Target, an EthD domain-containing protein from Sphingobium: MALNGAKPGEEAEFERWYDEVHIPEILSVPGFVSARRFRIVNTNVQGGGGWSNMSLYEIETDDLPGALGALQGALGPLTPAMDASASANLIGSEIRIFTA

Starting nanobody (VHH), numbered sequentially rather than by an antibody scheme: QVQLQESGGGLVQAGGSLRLSCAASGGDVRALAMAWFRQAPGKAREFAAGIRQYSDKTDYEDSVKGRFTISRDNAKNTMYLQMNSLKPEDTAVYYCAAVPNLFVYQLDPEDLYDYWGKGTQVTVSS

The site is a largely nonpolar patch of the target, including helix residues Pro65, Leu68, Gly69, Leu71 and Gln72, a loop carrying Leu75, Gly76 and Pro77, and strand residue Asn89. The nanobody meets it with Arg30 of CDR1, Arg52 to Tyr54 of CDR2, and Leu102, Phe103 and Tyr105 of CDR3. Every structure and binding outcome here is computed, not measured. All edits are to the binder, and the parent is the best design so far.

Design 1 is p.Ser55Leu + p.Pro100Asn. Ser55 only grazes target Gly69 and Gln72, and Pro100 grazes target Asn89. Evaluated for binding, the pair is predicted to help, and becomes the parent. Leu55 rests against target Gln72, which gains hydrogen bonds from binder Arg52 and Gln53. Asn100 has no lasting contact, and binder Phe103 loses target Ile26. Leucine's greater reach may explain the gain, though removing a proline could also relax CDR3.

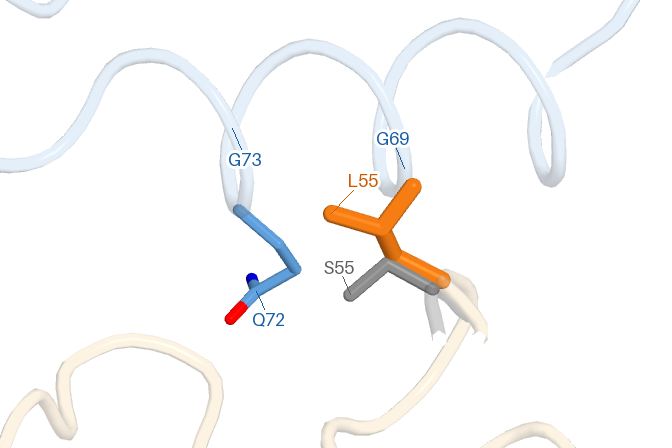
Binder p.Ser55Leu beside target Gly69, Gln72 and Gly73, with the old side chain gray, the new one orange and target residues blue. Each close-up shows one of several predicted models, with close polar atoms joined by dashes; a bond that most other predictions lack is treated as absent in the text.

Design 2 is p.Gln53Pro + p.Asp108Glu. Gln53 leans on and hydrogen-bonds to target Gln72, while Asp108 has no steady contact. For this binder, the edits help predicted binding and are carried forward. Pro53 still touches target Gln72, and Glu108 stays clear. Binder Arg52 loses a hydrogen bond to target Gln72, while the backbone of binder Val104 gains one. Binder Leu102 trades target Asn89 for Leu71. Proline may stiffen CDR2 enough to offset the lost bonds.

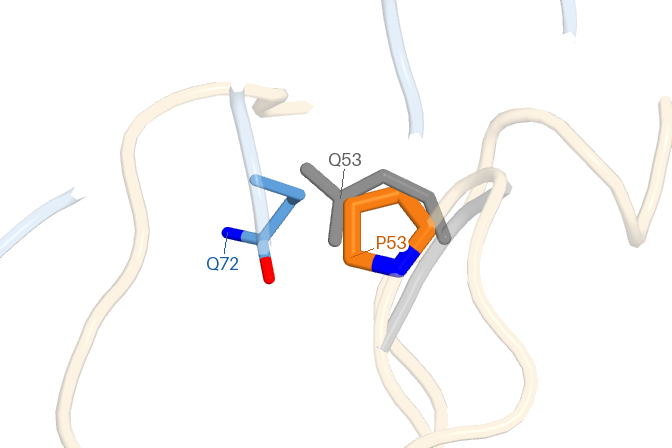
Binder p.Gln53Pro next to target Gln72.

Design 3 is p.Arg52Lys + p.Tyr54Arg + p.Leu55Phe. Arg52 touches target Gln72, Tyr54 covers target Pro65 and Leu68, and Leu55 lies on target Gly69 and Gln72. Benchmarked against the parent, it ranks far lower for predicted binding. No reliable binding mode emerges. One plausible cause is putting a charge where an aromatic ring covered nonpolar surface.

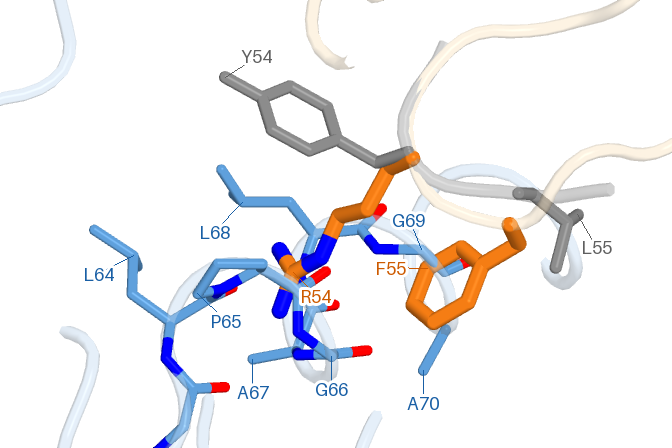
Binder p.Tyr54Arg + p.Leu55Phe, laid onto the earlier design's pose, near target Pro65, Leu68 and Gly69.

Design 4 is p.Pro53Gln + p.Tyr105Ile. Pro53 touches target Gln72, and Tyr105 spans target Leu75, Gly76 and Pro77. On evaluation, this pair is predicted to hurt binding. Gln53 keeps the contact and binder Arg52 hydrogen-bonds to the target Gln72 backbone, but Ile105 reaches only target Leu75, and binder Phe103 loses target Leu71. Isoleucine seems too short to cover the loop, and giving up the proline may cost something too.

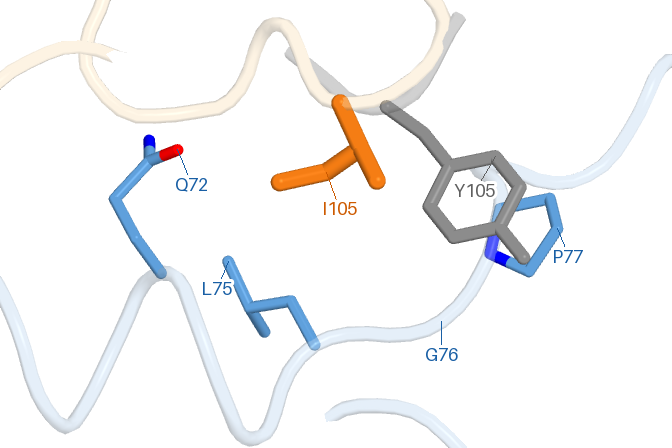
Binder p.Tyr105Ile beside target Leu75, Gly76 and Pro77.

Design 5 is p.Leu102Val + p.Gln106Asp + p.Asp111Gly. Leu102 touches target Leu68 and Leu71 and hydrogen-bonds through its backbone to target Gln72. The other two have no steady contact. In this binder, the trio is predicted to help binding, making it the new parent. Val102 gives up Leu68 but keeps the rest, and Asp106 and Gly111 stay off the target. The contacts don't explain the gain, which might come from loop shape.

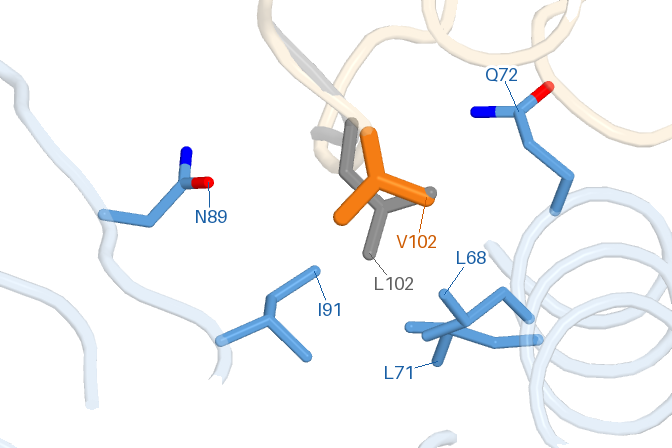
Binder p.Leu102Val among target Leu68, Leu71, Gln72, Asn89 and Ile91.

Design 6 is p.Tyr54Ile + p.Tyr105Leu, replacing the rings on target Pro65 and Leu68 and on the target's Leu75 to Pro77 loop. Against the parent, predicted binding ranks far lower. The complex cannot be placed with confidence. Both replacements are hydrophobic, which suggests that a broad, flat shape matters at one or both positions.

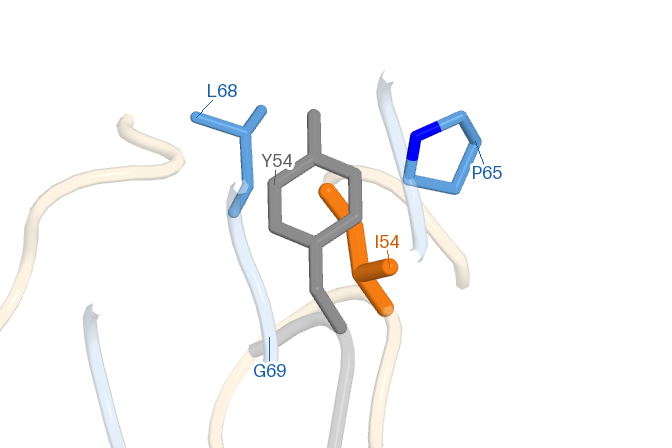
Binder p.Tyr54Ile near target Pro65, Leu68 and Gly69.

Design 7 is p.Phe103Leu + p.Tyr105Arg. Phe103 sits against target Leu71, Leu75 and Asn89, and Tyr105 lies along the neighbouring target loop. The evaluation predicts that these edits hurt binding badly. There is no dependable pose to inspect, but leucine may underfill the ring's space while arginine brings charge to a nonpolar loop.

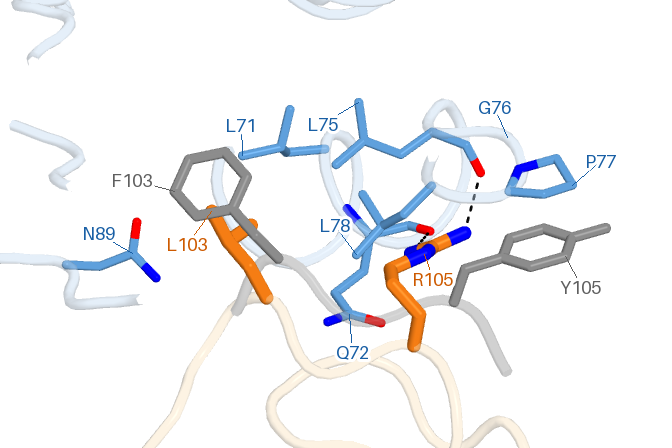
Binder p.Phe103Leu + p.Tyr105Arg with target Leu71, Leu75, Pro77 and Asn89.

Design 8 is p.Asn101Asp + p.Tyr105Asp. Asn101 hydrogen-bonds to target Asn89, and Tyr105 covers target Leu75 to Pro77. Here the edits greatly hinder predicted binding. Asp101 keeps its bond. Asp105 shifts to target Pro77 and Leu78, hydrogen-bonding to the Leu78 backbone, and binder Val102 swaps target Leu71 for Ile91. The new bond probably cannot repay uncovering Leu75 and stripping water from the carboxylates.

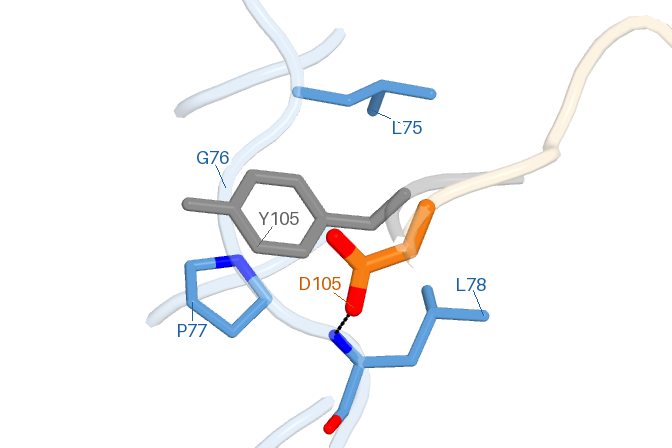
Binder p.Tyr105Asp along target Leu75, Gly76, Pro77 and Leu78.

Design 9 is p.Tyr54Trp + p.Leu55Phe. Tyr54 rests on target Pro65 and Leu68, and Leu55 on target Gly69 and Gln72. Compared with the parent, it ranks lower for predicted binding. All those contacts survive, and Phe55 adds target Gly73, so contacts alone don't explain the drop. The larger rings may sit less comfortably on the helix.

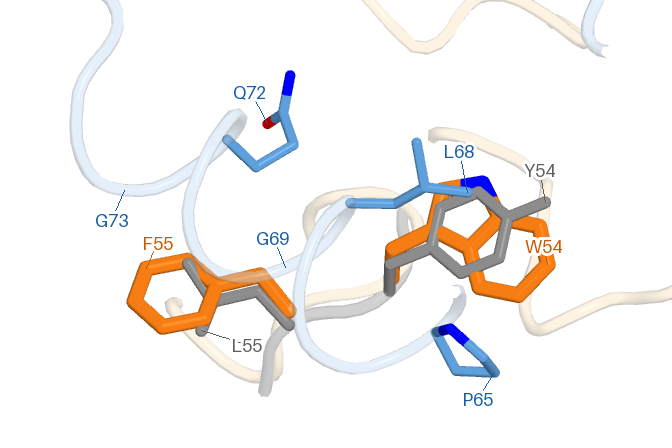
Binder p.Tyr54Trp + p.Leu55Phe against target Pro65, Leu68, Gly69, Gln72 and Gly73.

Design 10 is p.Pro53Asn + p.Val102Ser. Pro53 touches target Gln72, while Val102 touches target Leu71 and bonds to Gln72 through its backbone. When evaluated, the pair is predicted to hurt binding severely. The docking becomes uncertain. Serine is a poor partner for leucine, and CDR2 may also lose rigidity.

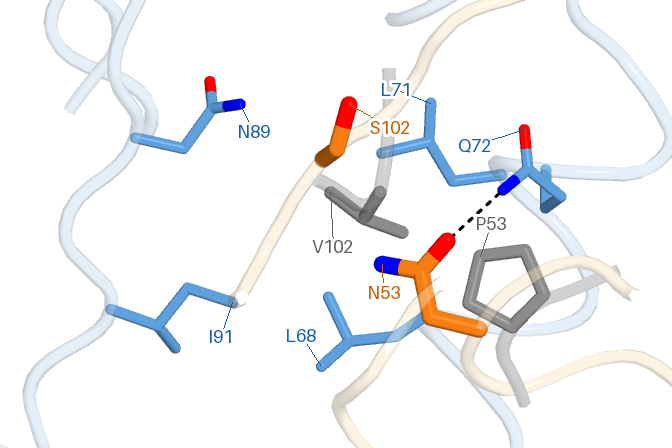
Binder p.Pro53Asn + p.Val102Ser with target Leu68, Leu71, Gln72 and Asn89.

Design 11 is p.Val102Thr + p.Phe103Tyr. Both old residues touch target Leu71, and Phe103 also meets target Leu75 and Asn89. For this binder, the edits are expected to hinder binding heavily. No convincing complex is found. Each edit introduces a hydroxyl with little change in shape, so this patch probably resists polar groups at one or both positions.

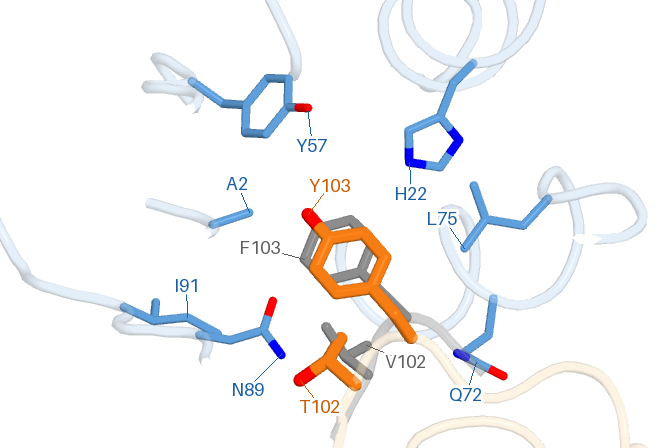
Binder p.Val102Thr + p.Phe103Tyr near target His22, Tyr57, Leu75 and Asn89.

Design 12 is p.Tyr54Arg + p.Phe103Gly. Tyr54 covers target Pro65 and Leu68, and Phe103 meets target Leu71, Leu75 and Asn89. Benchmarked against the parent, it falls far lower in predicted binding. The pose is unresolved. Glycine would leave a cavity, and arginine is again a doubtful substitute for the tyrosine ring.

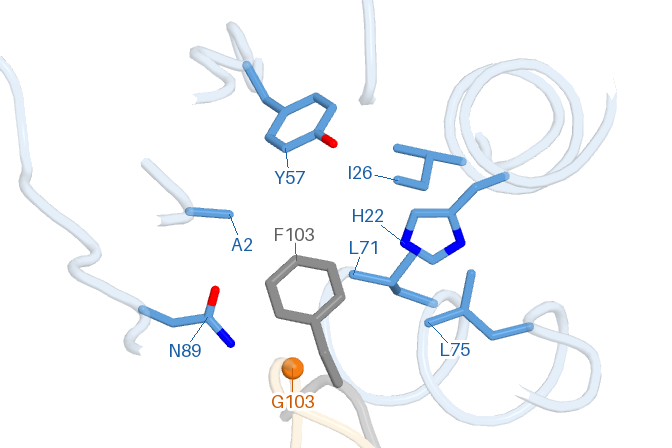
Binder p.Phe103Gly among target Ile26, Tyr57, Leu71, Leu75 and Asn89.

Design 13 is p.Arg30Tyr + p.Val104Phe + p.Tyr105Glu. Arg30 touches target Pro65, the Val104 backbone bonds to target Gln72, and Tyr105 covers target Leu75 to Pro77. Evaluated together, they are predicted to hurt binding greatly. No trustworthy arrangement appears. An acid at 105 is a suspect, as in design 8, though either new ring could also crowd the interface.

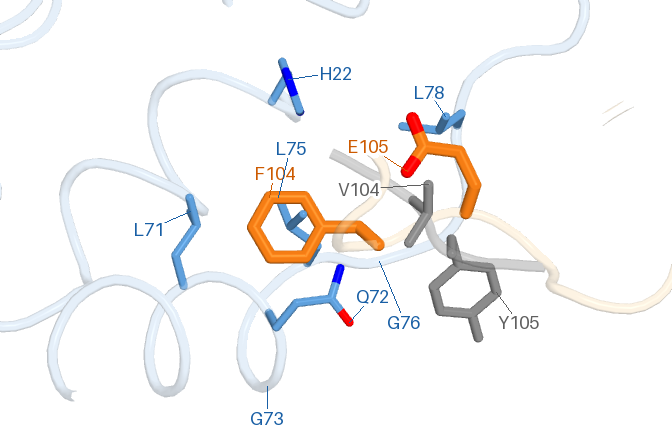
Binder p.Val104Phe + p.Tyr105Glu, laid onto the earlier design's pose, near target Gln72, Leu75 and Gly76.

Design 14 is p.Arg30Val + p.Phe103Ile. Arg30 lies against target Pro65, and Phe103 against target Leu71, Leu75 and Asn89. In this binder, the pair sharply hinders predicted binding. The nanobody's placement is unclear. Isoleucine, like leucine, may fail to fill the ring's space, and valine may fall short of Pro65.

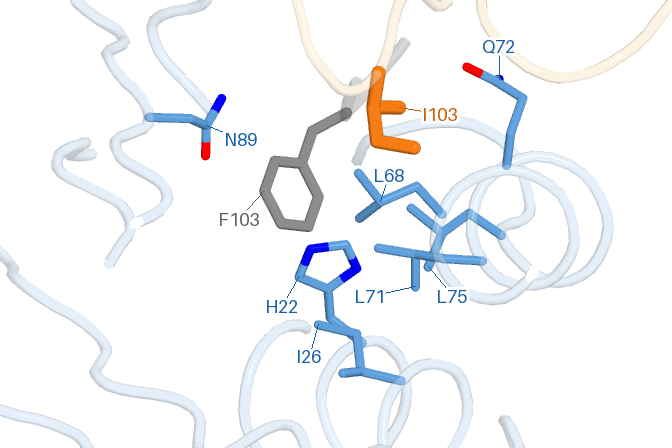
Binder p.Phe103Ile near target Ile26, Leu71, Leu75 and Asn89.

Design 15 is p.Arg30Gln + p.Tyr105Lys, changing the residues on target Pro65 and on target Leu75 to Pro77. Relative to the parent, it ranks lower for predicted binding. Gln30 only brushes Pro65. Lys105 touches Leu75 and hydrogen-bonds to the backbones of target Gln72 and Leu75, but leaves Gly76 and Pro77. Those bonds apparently don't make up for the lost coverage.

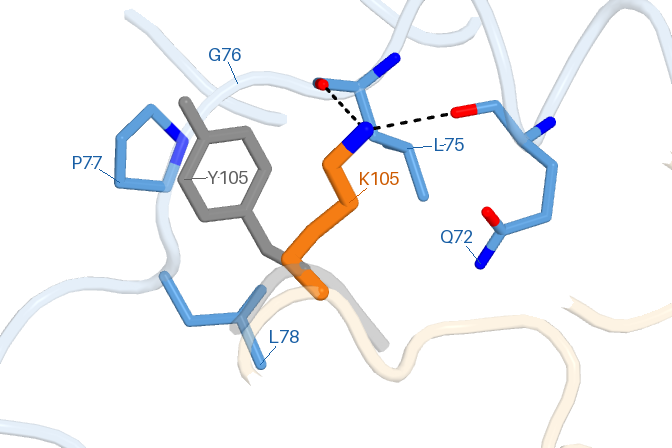
Binder p.Tyr105Lys beside target Gln72, Leu75, Gly76 and Pro77.

Design 16 is p.Leu55Ile + p.Asn101His. Leu55 lies on target Gly69 and Gln72, and Asn101 hydrogen-bonds to target Asn89. The evaluation predicts that this pair hurts binding substantially. No firm pose remains. Histidine may not fit the hydrogen-bond geometry, or isoleucine's branch near the backbone may disturb CDR2.

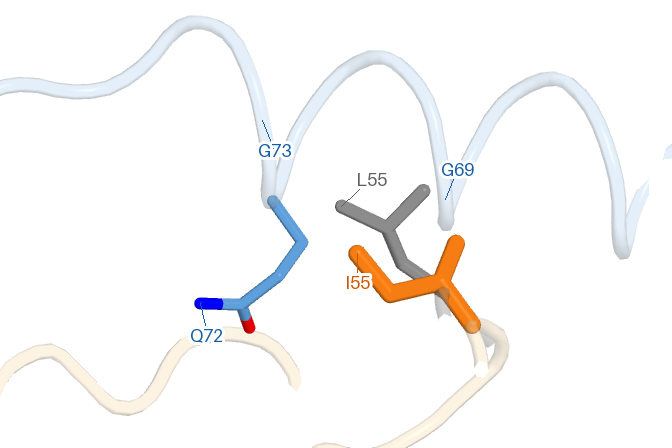
Binder p.Leu55Ile beside target Gly69, Gln72 and Gly73.

Design 17 is p.Arg30Lys + p.Tyr54Ile + p.Leu55Lys. Between them, the old residues cover target Pro65, Leu68, Gly69 and Gln72. For this binder, the edits hinder predicted binding by a wide margin. The binding mode is uncertain. Losing a ring and replacing leucine with a charge plausibly weakens the hold on this helix.

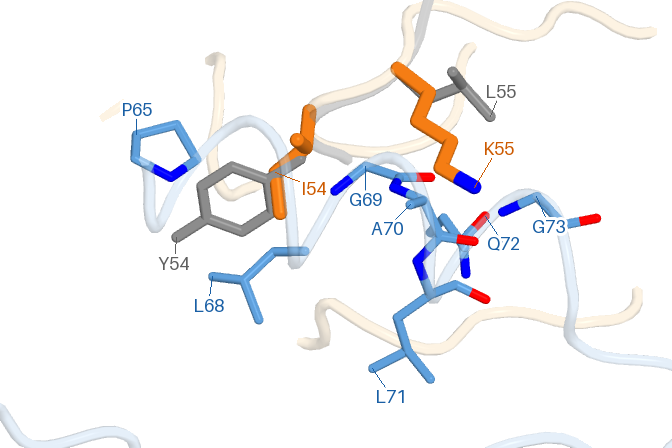
Binder p.Tyr54Ile + p.Leu55Lys, laid onto the earlier design's pose, along target Pro65, Leu68, Gly69 and Gln72.

Design 18 is p.Val104Ala + p.Tyr105Arg. Val104 bonds to target Gln72 through its backbone, and Tyr105 spans target Leu75 to Pro77. Set against the parent, it ranks lower for predicted binding. Ala104 keeps the bond. Arg105 touches Leu75 and Gly76 and bonds to the Leu75 backbone, but misses Pro77, a likely cost. Binder Val102 moves from target Leu71 to Leu68 and Ile91, and binder Leu55 loses target Gly69. Since a pose survives with Arg105 here, p.Phe103Leu probably contributes to the larger drop in design 7.

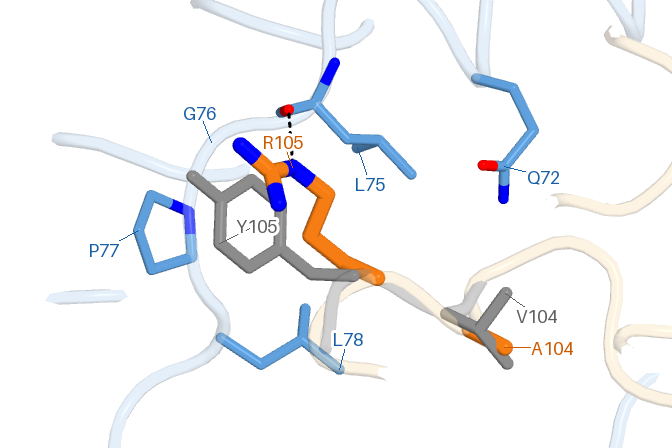
Binder p.Val104Ala + p.Tyr105Arg beside target Gln72, Leu75, Gly76 and Pro77.

The best overall is design 5, which has a confidently modelled interface and ranks far above the start for predicted binding. It carries p.Gln53Pro + p.Ser55Leu + p.Pro100Asn + p.Leu102Val + p.Gln106Asp + p.Asp108Glu + p.Asp111Gly.

Its sequence: QVQLQESGGGLVQAGGSLRLSCAASGGDVRALAMAWFRQAPGKAREFAAGIRPYLDKTDYEDSVKGRFTISRDNAKNTMYLQMNSLKPEDTAVYYCAAVNNVFVYDLEPEGLYDYWGKGTQVTVSS

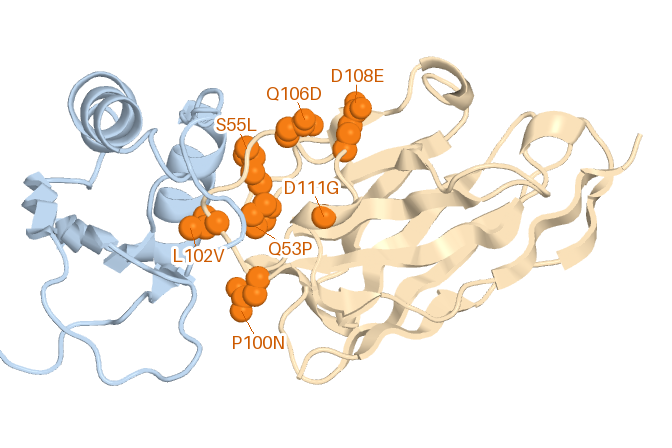
The whole final complex, with the target pale blue, the binder pale orange and side chains that differ from the start as orange spheres.

No edit is tested alone, so the preferences at individual positions are inferences. The predictions favor three aromatic anchors on the binder: Tyr54 on target Pro65 and Leu68, Phe103 against target Leu71, Leu75 and Asn89, and Tyr105 across target Leu75 to Pro77. Around them, they favor a compact nonpolar residue at binder 102 facing target Leu71, Pro53 and Leu55 beside target Gln72, and long Arg30 reaching target Pro65. The polar links to keep run from the binder backbone at 102 and 104 to target Gln72, and from binder Asn101 to target Asn89. The predictions argue against aliphatic or charged replacements for the rings, hydroxyls at 102 and 103, extra bulk at 54 and 55, and trading nonpolar coverage of the target loop for a new hydrogen bond.